# Mutating a minibinder against a Streptomyces STAS domain-containing protein

The target is a STAS domain-containing protein from Streptomyces, or possibly one domain of it.

Target sequence: MENPTNAGTDQVLETNEPRFCVVPRTDRGISILRLSGDLDLTTVPLLMEAVNAAVHAEGRQRIVFDCTGLAFCDSSGLNFFLQLHKDADRTDGFVLAHVGTSFQGLLDLTGADQALTVTPDVDAALARLGPETI

Starting binder sequence: SFWLKPIFRHVRRKLRELEEQLEAEGAPEEDIEAVRVVLRAFEAADEDDDDEILDVLNTLNEPNGIAFRFAQSQ

The two are predicted to dock like this:
Amino acid sequence: MENPTNAGTDQVLETNEPRFCVVPRTDRGISILRLSGDLDLTTVPLLMEAVNAAVHAEGRQRIVFDCTGLAFCDSSGLNFFLQLHKDADRTDGFVLAHVGTSFQGLLDLTGADQALTVTPDVDAALARLGPETI
Amino acid sequence: SFWLKPIFRHVRRKLRELEEQLEAEGAPEEDIEAVRVVLRAFEAADEDDDDEILDVLNTLNEPNGIAFRFAQSQ
């Protein structure tokens, strides 16, 4: 059993941000997952867990990925979204909001923006997904 | 896989187009060569191997990489 090495007795190390985190909230029945940091092969599992939690908490769910704090997304991160898109049973649809310049470039070059819906901000993403459908 | 192969082929085509555009515009040779290096990696990769596809796609999104330059230029 391995513990993280922590040489200090000072608990103020909380100012060190994790490499990637997801902060969930709900608005008008839509899950909004705010992403911060780097999305890559080692951090994709954290995003997968957040999506699973959102789906289980609300049933099948519409999702906005708020990319405002997403500093980096590589091909593993892109592949996650493409697999999520192809898996019709996982969500009721999702939108990428406020993607950064580098991630937008990857989407444009790969043509993934033809499959994935991208909006300039969360409000536009919510409008695109519309009111909750019964 | 069936969803990565079309993406791989699409990117390879776009890289060829980008190389041709930069040559026609008289871009610095260093910029043209950067595109050529990436294009050669795409030409060598096995389009039926998802791991190889993902690896070459990662070269696009490195800091100061082609995806970043493309978004800034286009």

All structures and outcomes here are computed predictions, untested by experiment.

## Trial 1: Asn58 to leucine, Asn61 to aspartate

Problem: The starting binder is the first parent sequence. How does it fare with leucine in place of Asn58 and aspartate in place of Asn61, both in helix 3?

Solution: Computed binding goes down, and neither mutation is kept. In the parent sequence, Asn58 hydrogen-bonds to target Ser75, and Asn61 to target Ser102 and the Cys73 backbone. Losing these amides may matter, but the variant cannot be reliably placed on the target.

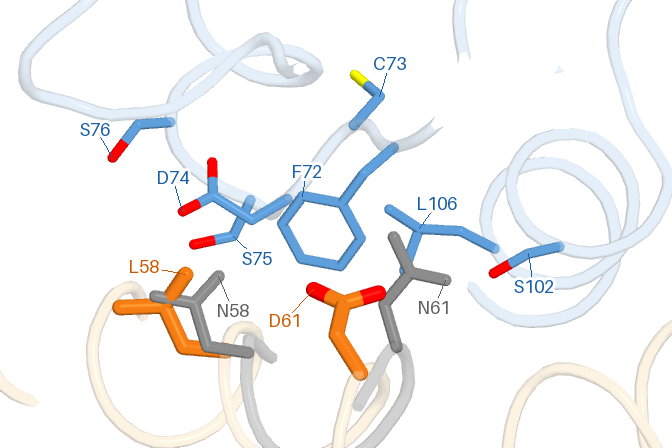
Leu58 and Asp61 overlaid on the parent pose near target Cys73, Ser75 and Ser102, with old side chains gray, new ones orange and target residues blue. The close-ups each come from a single predicted structure, whose polar contacts are dashed; the text follows the consensus of the predictions, so the two can differ.

## Trial 2: Leu54 to tyrosine

Problem: What does tyrosine in place of Leu54 do in helix 3?

Solution: It gives a poorer predicted binder and is dropped. Leu54 lies against target Ser75 and Asn79, its backbone hydrogen-bonded to the serine. A bulky phenol may fit badly there, though the variant's placement is too uncertain to tell.

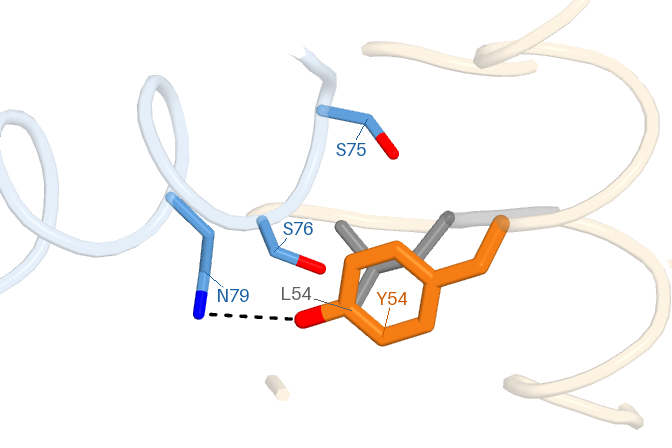
Tyrosine in place of Leu54, with target Ser75, Ser76 and Asn79.

## Trial 3: Val11 to alanine, Asn58 to leucine

Problem: What follows from alanine in place of Val11, in helix 1, with leucine in place of Asn58?

Solution: The variant scores below the parent sequence, which stays. Val11 touches target Leu109 and Thr110, so the pair trims a hydrophobic contact while removing the amide that bonds to target Ser75. No dependable binding arrangement emerges, and neither mutation can be singled out.

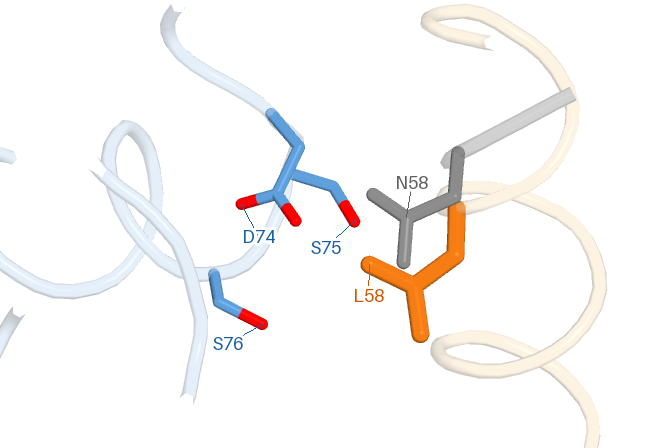
Leucine in place of Asn58, with target Asp74, Ser75 and Ser76.

## Trial 4: Ile7 to methionine, Asn58 to glutamate

Problem: How do methionine in place of Ile7 and glutamate in place of Asn58 perform?

Solution: They are expected to reduce affinity and are discarded. Ile7, in helix 1, rests against target Thr110, and Asn58 against target Asp74 and Ser75. Glutamate might repel that aspartate, but the new contacts are unresolved.

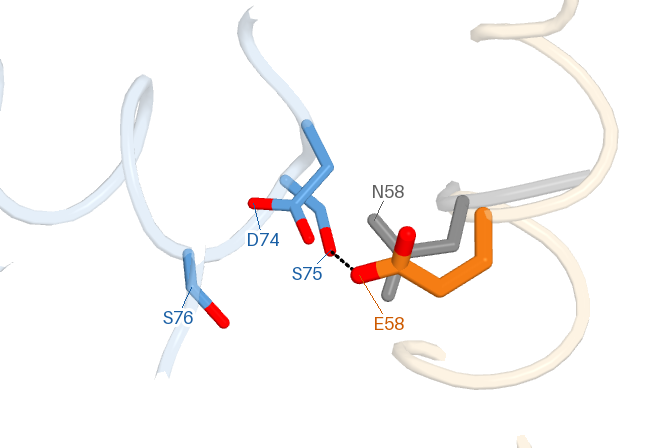
Glutamate in place of Asn58, with target Asp74, Ser75 and Ser76.

## Trial 5: Leu54 to phenylalanine, Asn61 to aspartate, Phe68 to arginine

Problem: Helix 3 receives phenylalanine in place of Leu54, aspartate in place of Asn61 and arginine in place of Phe68. What happens?

Solution: The modelled interface improves, and this becomes the parent sequence. The binder shifts, with Phe54 lying against target Asn79, Leu82 and Gln83. Asp61 trades the asparagine's hydrogen bonds for bonds to the side chain and backbone of target Ser75, a role that suits a carboxylate, although target Asp74 is close and also negative. Arg68 gives up the phenylalanine's contact with target Ser102.

Elsewhere, binder Asp50 gains a salt bridge to target Lys86. No single mutation can take the credit.

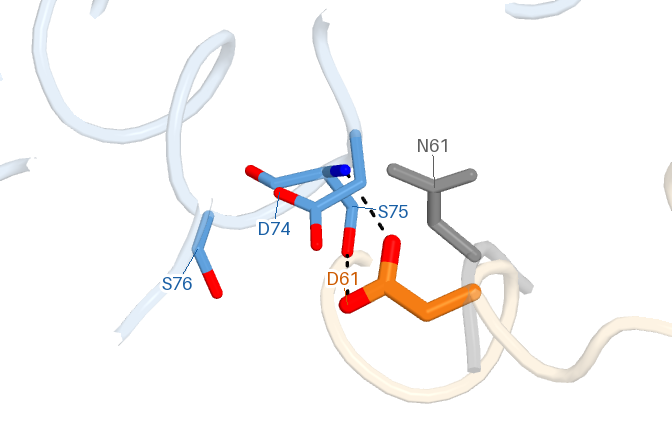
Aspartate in place of Asn61 near target Asp74, Ser75 and Ser76, with the old binder overlaid on the new pose.

## Trial 6: Leu57 to asparagine

Problem: What is the effect of asparagine in place of Leu57, in helix 3?

Solution: Computed binding goes down sharply, so Leu57 stays. It only grazes target Ser75, Asn79 and Leu82, yet the variant has no reliable placement. Those contacts hardly explain the loss. Leucine may instead support the binder's fold, which polar asparagine, a poor helix former, could unsettle.

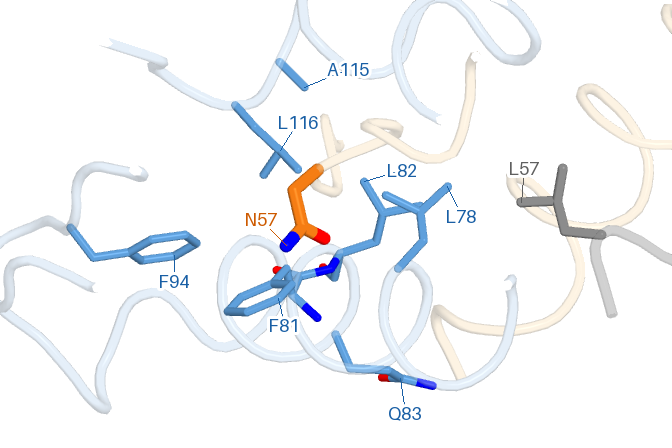
Asparagine in place of Leu57, overlaid on the parent pose, with target Leu78, Leu82 and Gln83.

## Trial 7: Trp3 to methionine, Val11 to alanine

Problem: How does the binder respond to methionine in place of Trp3 and alanine in place of Val11, both in helix 1?

Solution: It is a better predicted binder, and both mutations carry forward. Trp3 touches target Leu82, His85, Lys86 and Ala115, of which Met3 keeps His85 and Lys86. Ala11 still meets target Thr110. Binder Ile7 now reaches target Leu82, and binder Lys14 target Leu109, suggesting that the smaller side chains together let the helix settle differently.

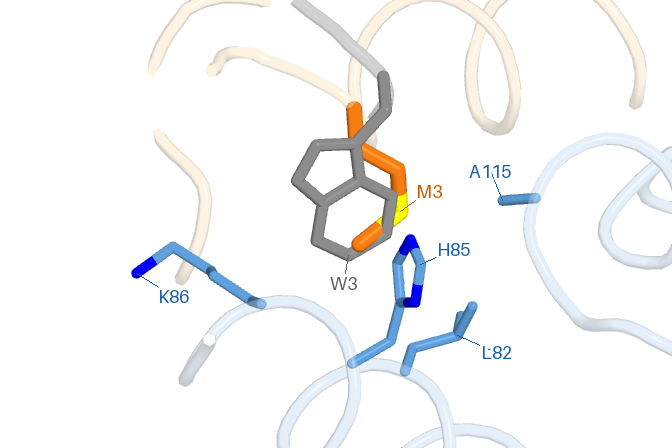
Methionine in place of Trp3, with target Leu82, His85, Lys86 and Ala115.

## Trial 8: Pro6 to glutamine, Val56 to alanine

Problem: What comes of glutamine in place of Pro6 and alanine in place of Val56?

Solution: The variant scores above the parent sequence and replaces it. Neither position consistently touches the target before or after, so contacts offer no explanation. Both new residues favor helices more than the old ones do, and may steady helices 1 and 3.

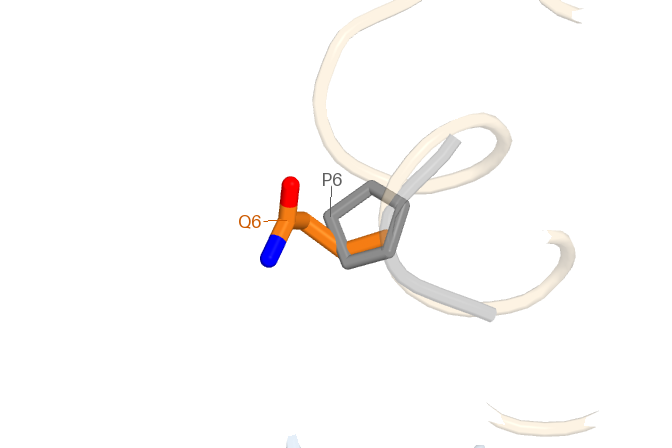
Glutamine in place of Pro6, with no target residue near enough to draw.

## Trial 9: Leu57 to asparagine

Problem: With Ala56 next door, what does asparagine in place of Leu57 do?

Solution: The modelled interface deteriorates greatly, and the mutation is rejected. Leu57 here contacts target Asn79, whereas the variant finds no convincing position. Asparagine could in principle hydrogen-bond to that neighbor, but a nonpolar side chain seems to matter more.

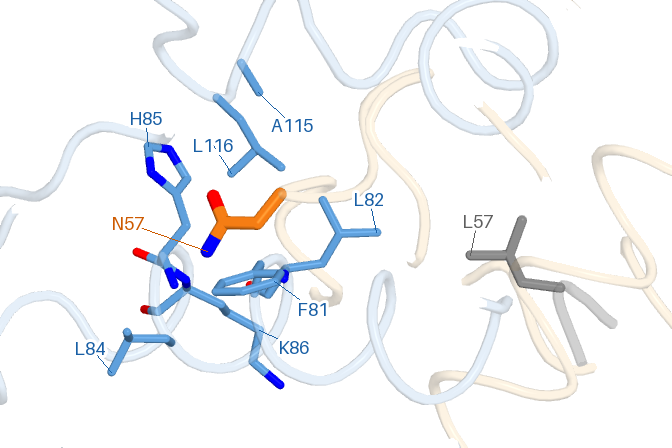
Asparagine in place of Leu57, overlaid on the parent pose, with target Leu82, His85 and Lys86.

## Trial 10: Met3 to leucine, Leu60 to methionine

Problem: What results from leucine in place of Met3 and methionine in place of Leu60?

Solution: The pair is expected to reduce affinity greatly and is dropped. Met3 sits against target His85, Lys86 and Ala115, while Leu3 only brushes that area. Position 60, in helix 3, touches target Leu109 either way. Binder Phe54 also loses its backbone hydrogen bond to target Asn79. Branched leucine may lack methionine's reach, though its effect is not isolated.

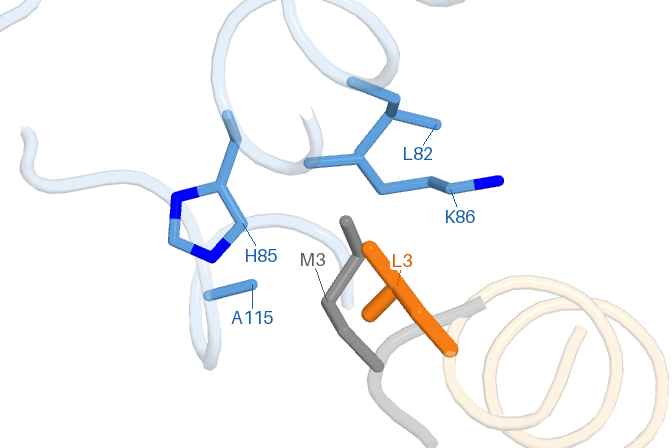
Leucine in place of Met3, with target Leu82, His85, Lys86 and Ala115.

## Trial 11: Ile7 to arginine, Phe54 to tryptophan

Problem: How do arginine in place of Ile7 and tryptophan in place of Phe54 fare?

Solution: They make a far poorer predicted binder and are not kept. Ile7 nestles against nonpolar target Leu82 and Ala112, and Phe54 against target Asn79 and Gln83. A buried charge or an oversized ring could be responsible, but there is no trustworthy complex to inspect.

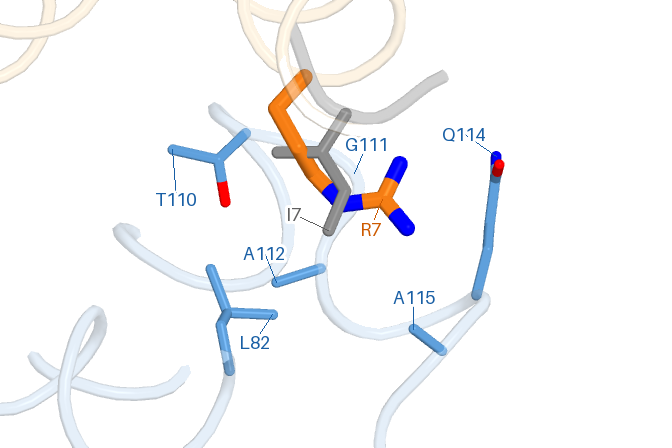
Arginine in place of Ile7, with target Leu82, Thr110 and Ala112.

## Trial 12: Asn58 to leucine

Problem: What does leucine in place of Asn58 do alone?

Solution: Computed binding goes up, and Leu58 joins the parent sequence. Asn58 hydrogen-bonds to target Ser75 and Asn79. Leucine instead lies against target Ser75 and Ser76, bonding to Ser75 through its own backbone. Binder Arg68 also gains hydrogen bonds to target Cys73 and Ser102.

The same mutation appears in losing trials 1 and 3, so its value probably depends on the surrounding sequence and pose.

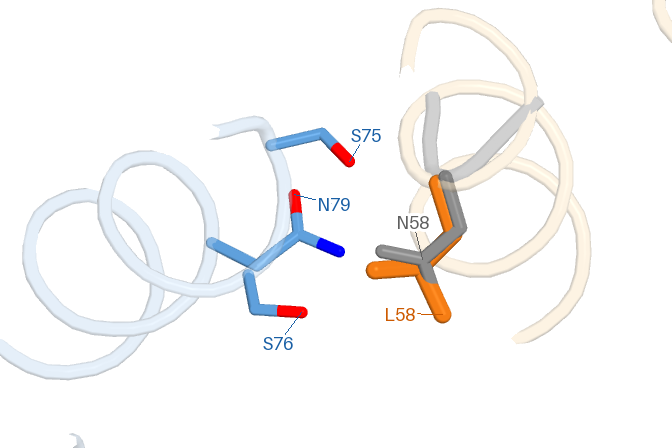
Leucine in place of Asn58, with target Ser75, Ser76 and Asn79.

## Trial 13: Glu29 to proline, Leu57 to asparagine

Problem: What happens with proline in place of Glu29, in helix 2, and asparagine in place of Leu57?

Solution: The variant scores far below the parent sequence and is set aside. Glu29 has no lasting target contact, while the Leu57 backbone bonds to target Ser75. The variant's contacts are uncertain. The loss matches earlier Asn57 results, although proline could also disturb its helix.

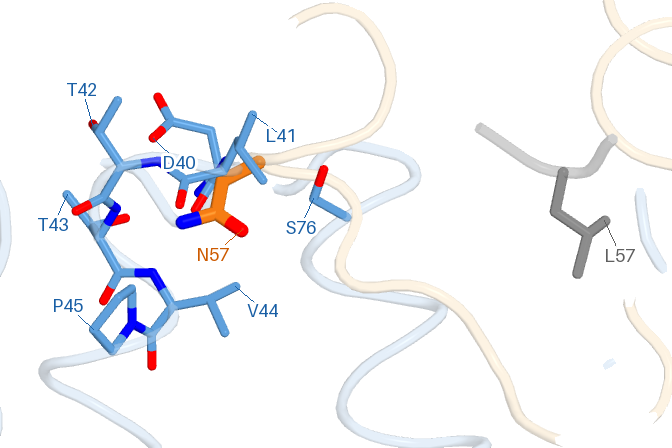
Asparagine in place of Leu57, overlaid on the parent pose, with target Leu41, Thr42 and Ser76.

## Trial 14: Asp61 to alanine

Problem: Binder Asp61 lies near target Asp74. What does alanine in place of Asp61 do?

Solution: Computed binding goes down steeply, so Asp61 remains. Alanine still touches target Asp74 and removes the like-charge pairing, but binder Arg68 loses its hydrogen bonds to target Cys73 and Ser102. The carboxylate may help organize this polar region, outweighing any repulsion.

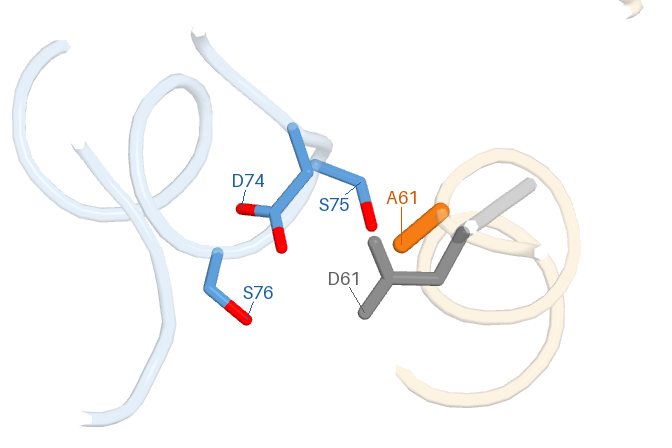
Alanine in place of Asp61, with target Asp74, Ser75 and Ser76.

## Trial 15: Glu25 to alanine, Leu57 to asparagine, Glu62 to arginine

Problem: How do alanine in place of Glu25, asparagine in place of Leu57 and arginine in place of Glu62 combine?

Solution: The modelled interface deteriorates severely, and none is retained. Neither Glu25 in helix 1 nor Glu62 in helix 3 steadily engages the target, and the variant's binding mode is unclear. Earlier trials make losing Leu57 the likeliest cause, without clearing the charge changes.

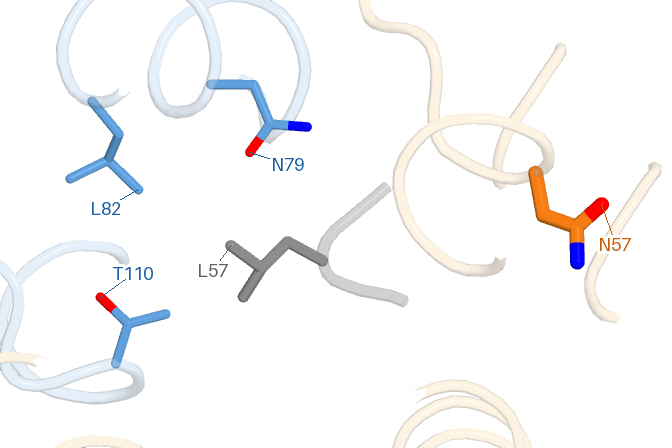
Asparagine in place of Leu57, overlaid on the parent pose, with target Asn79, Leu82 and Thr110.

## Trial 16: Ile7 to valine

Problem: What is the effect of valine in place of Ile7?

Solution: Predicted binding is about the same, and the parent sequence stands. Valine, also branched and nonpolar but one carbon smaller, preserves the contacts with target Leu82 and Ala112. The extra carbon appears dispensable.

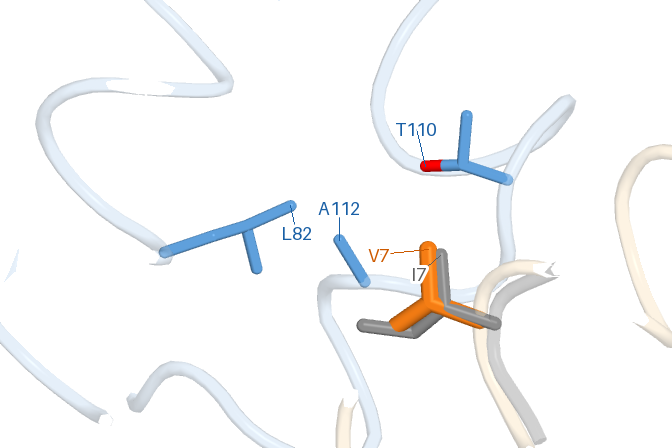
Valine in place of Ile7, with target Leu82, Thr110 and Ala112.

## Trial 17: Ile7 to valine, Leu57 to asparagine

Problem: What if valine in place of Ile7 accompanies asparagine in place of Leu57?

Solution: This is a much poorer predicted binder and is discarded. The parent's contacts give way to an uncertain placement. Since valine alone changes little, the comparison points to Asn57, again perhaps through lost hydrophobic support.

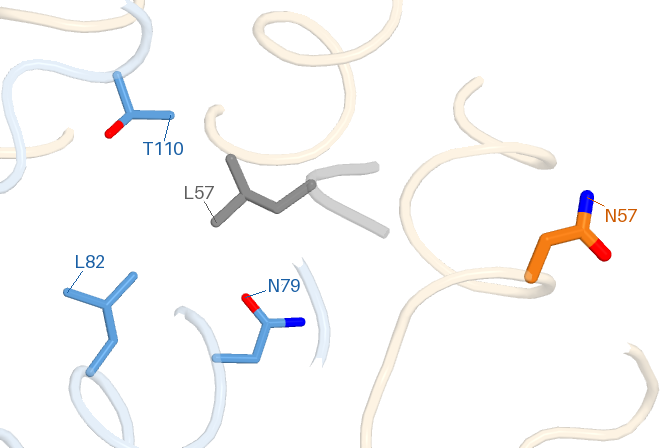
Asparagine in place of Leu57, overlaid on the parent pose, with target Asn79, Leu82 and Thr110.

## Trial 18: Glu62 to arginine, Arg68 to histidine

Problem: What follows from arginine in place of Glu62 and histidine in place of Arg68?

Solution: The pair is expected to reduce affinity substantially and is dropped. Arg68 hydrogen-bonds to target Cys73 and Ser102 and lies along target Leu106 and Leu109. The shorter histidine holds no consistent target contact, nor does either residue at position 62. Lost reach is a plausible cause, though the charge reversal may contribute.

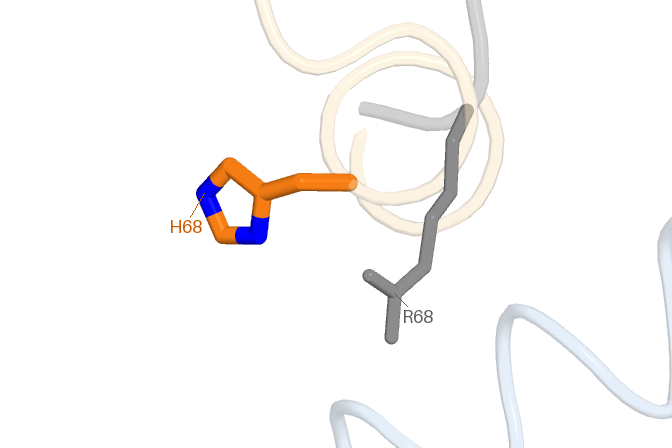
Histidine in place of Arg68, with the old binder overlaid on the new pose and no target residue near enough to draw.

## Trial 19: Ile7 to valine, Gly65 to arginine

Problem: How does valine in place of Ile7 fare with arginine in place of Gly65, in helix 3?

Solution: Together they are expected to enhance affinity, and both are kept. Val7 retains target Leu82 and Ala112 and adds Thr110. Binder Asn64 gains a hydrogen bond to the target Ser102 backbone, while binder Arg68 loses its bonds to the target backbone.

Valine alone is neutral, so Arg65 seems to make the difference, by itself or with Val7. Like the glycine, it has no steady partner on the target, but it may stiffen the helix.

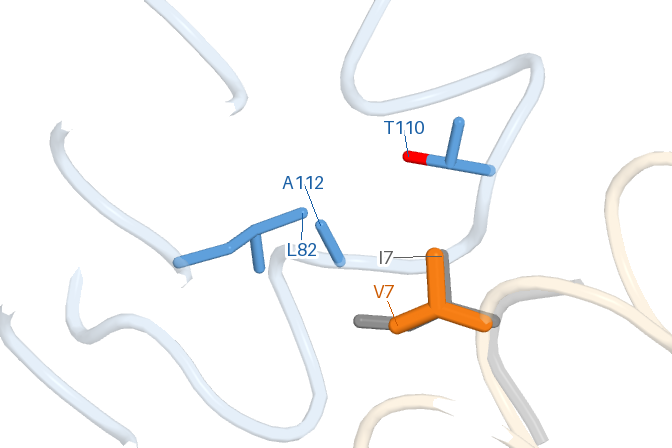
Valine in place of Ile7, with target Leu82, Thr110 and Ala112.

## What this target wants from a binder

Trial 19 gives the best design overall, a far better predicted binder than the start, with a confidently modelled interface.

Final sequence: SFMLKQVFRHARRKLRELEEQLEAEGAPEEDIEAVRVVLRAFEAADEDDDDEIFDALLTLDEPNRIARRFAQSQ

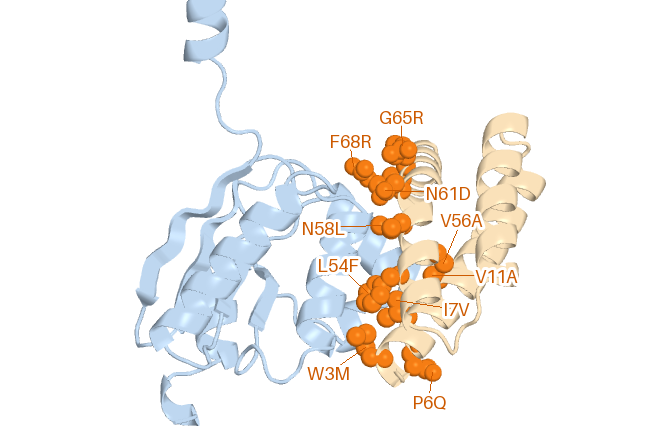
The final complex, with the target pale blue, the binder pale orange and side chains that differ from the start as orange spheres.

On helix 1, the predictions favor modest nonpolar side chains: flexible Met3 against target Leu82, His85, Lys86 and Ala115, valine or isoleucine at position 7 against target Leu82 and Ala112, and Ala11 beside target Thr110.

On helix 3, they favor Phe54 against target Asn79 and Gln83, Leu58 against target Ser75 and Ser76, and Leu60 against target Leu109. Polar residues flank these. Asp50 pairs with target Lys86, Asp61 bonds to target Ser75, and Asn64 and the long Arg68 bond to target Ser102 and Thr101, respectively. Helix-friendly residues appear useful at noncontacting positions 6, 56 and 65.

The predictions argue most clearly against asparagine at binder position 57 and alanine at 61. Tyrosine at 54 also loses in the starting design. Leu3, Arg7, Trp54 and His68 look unfavorable, although each appears only alongside another mutation.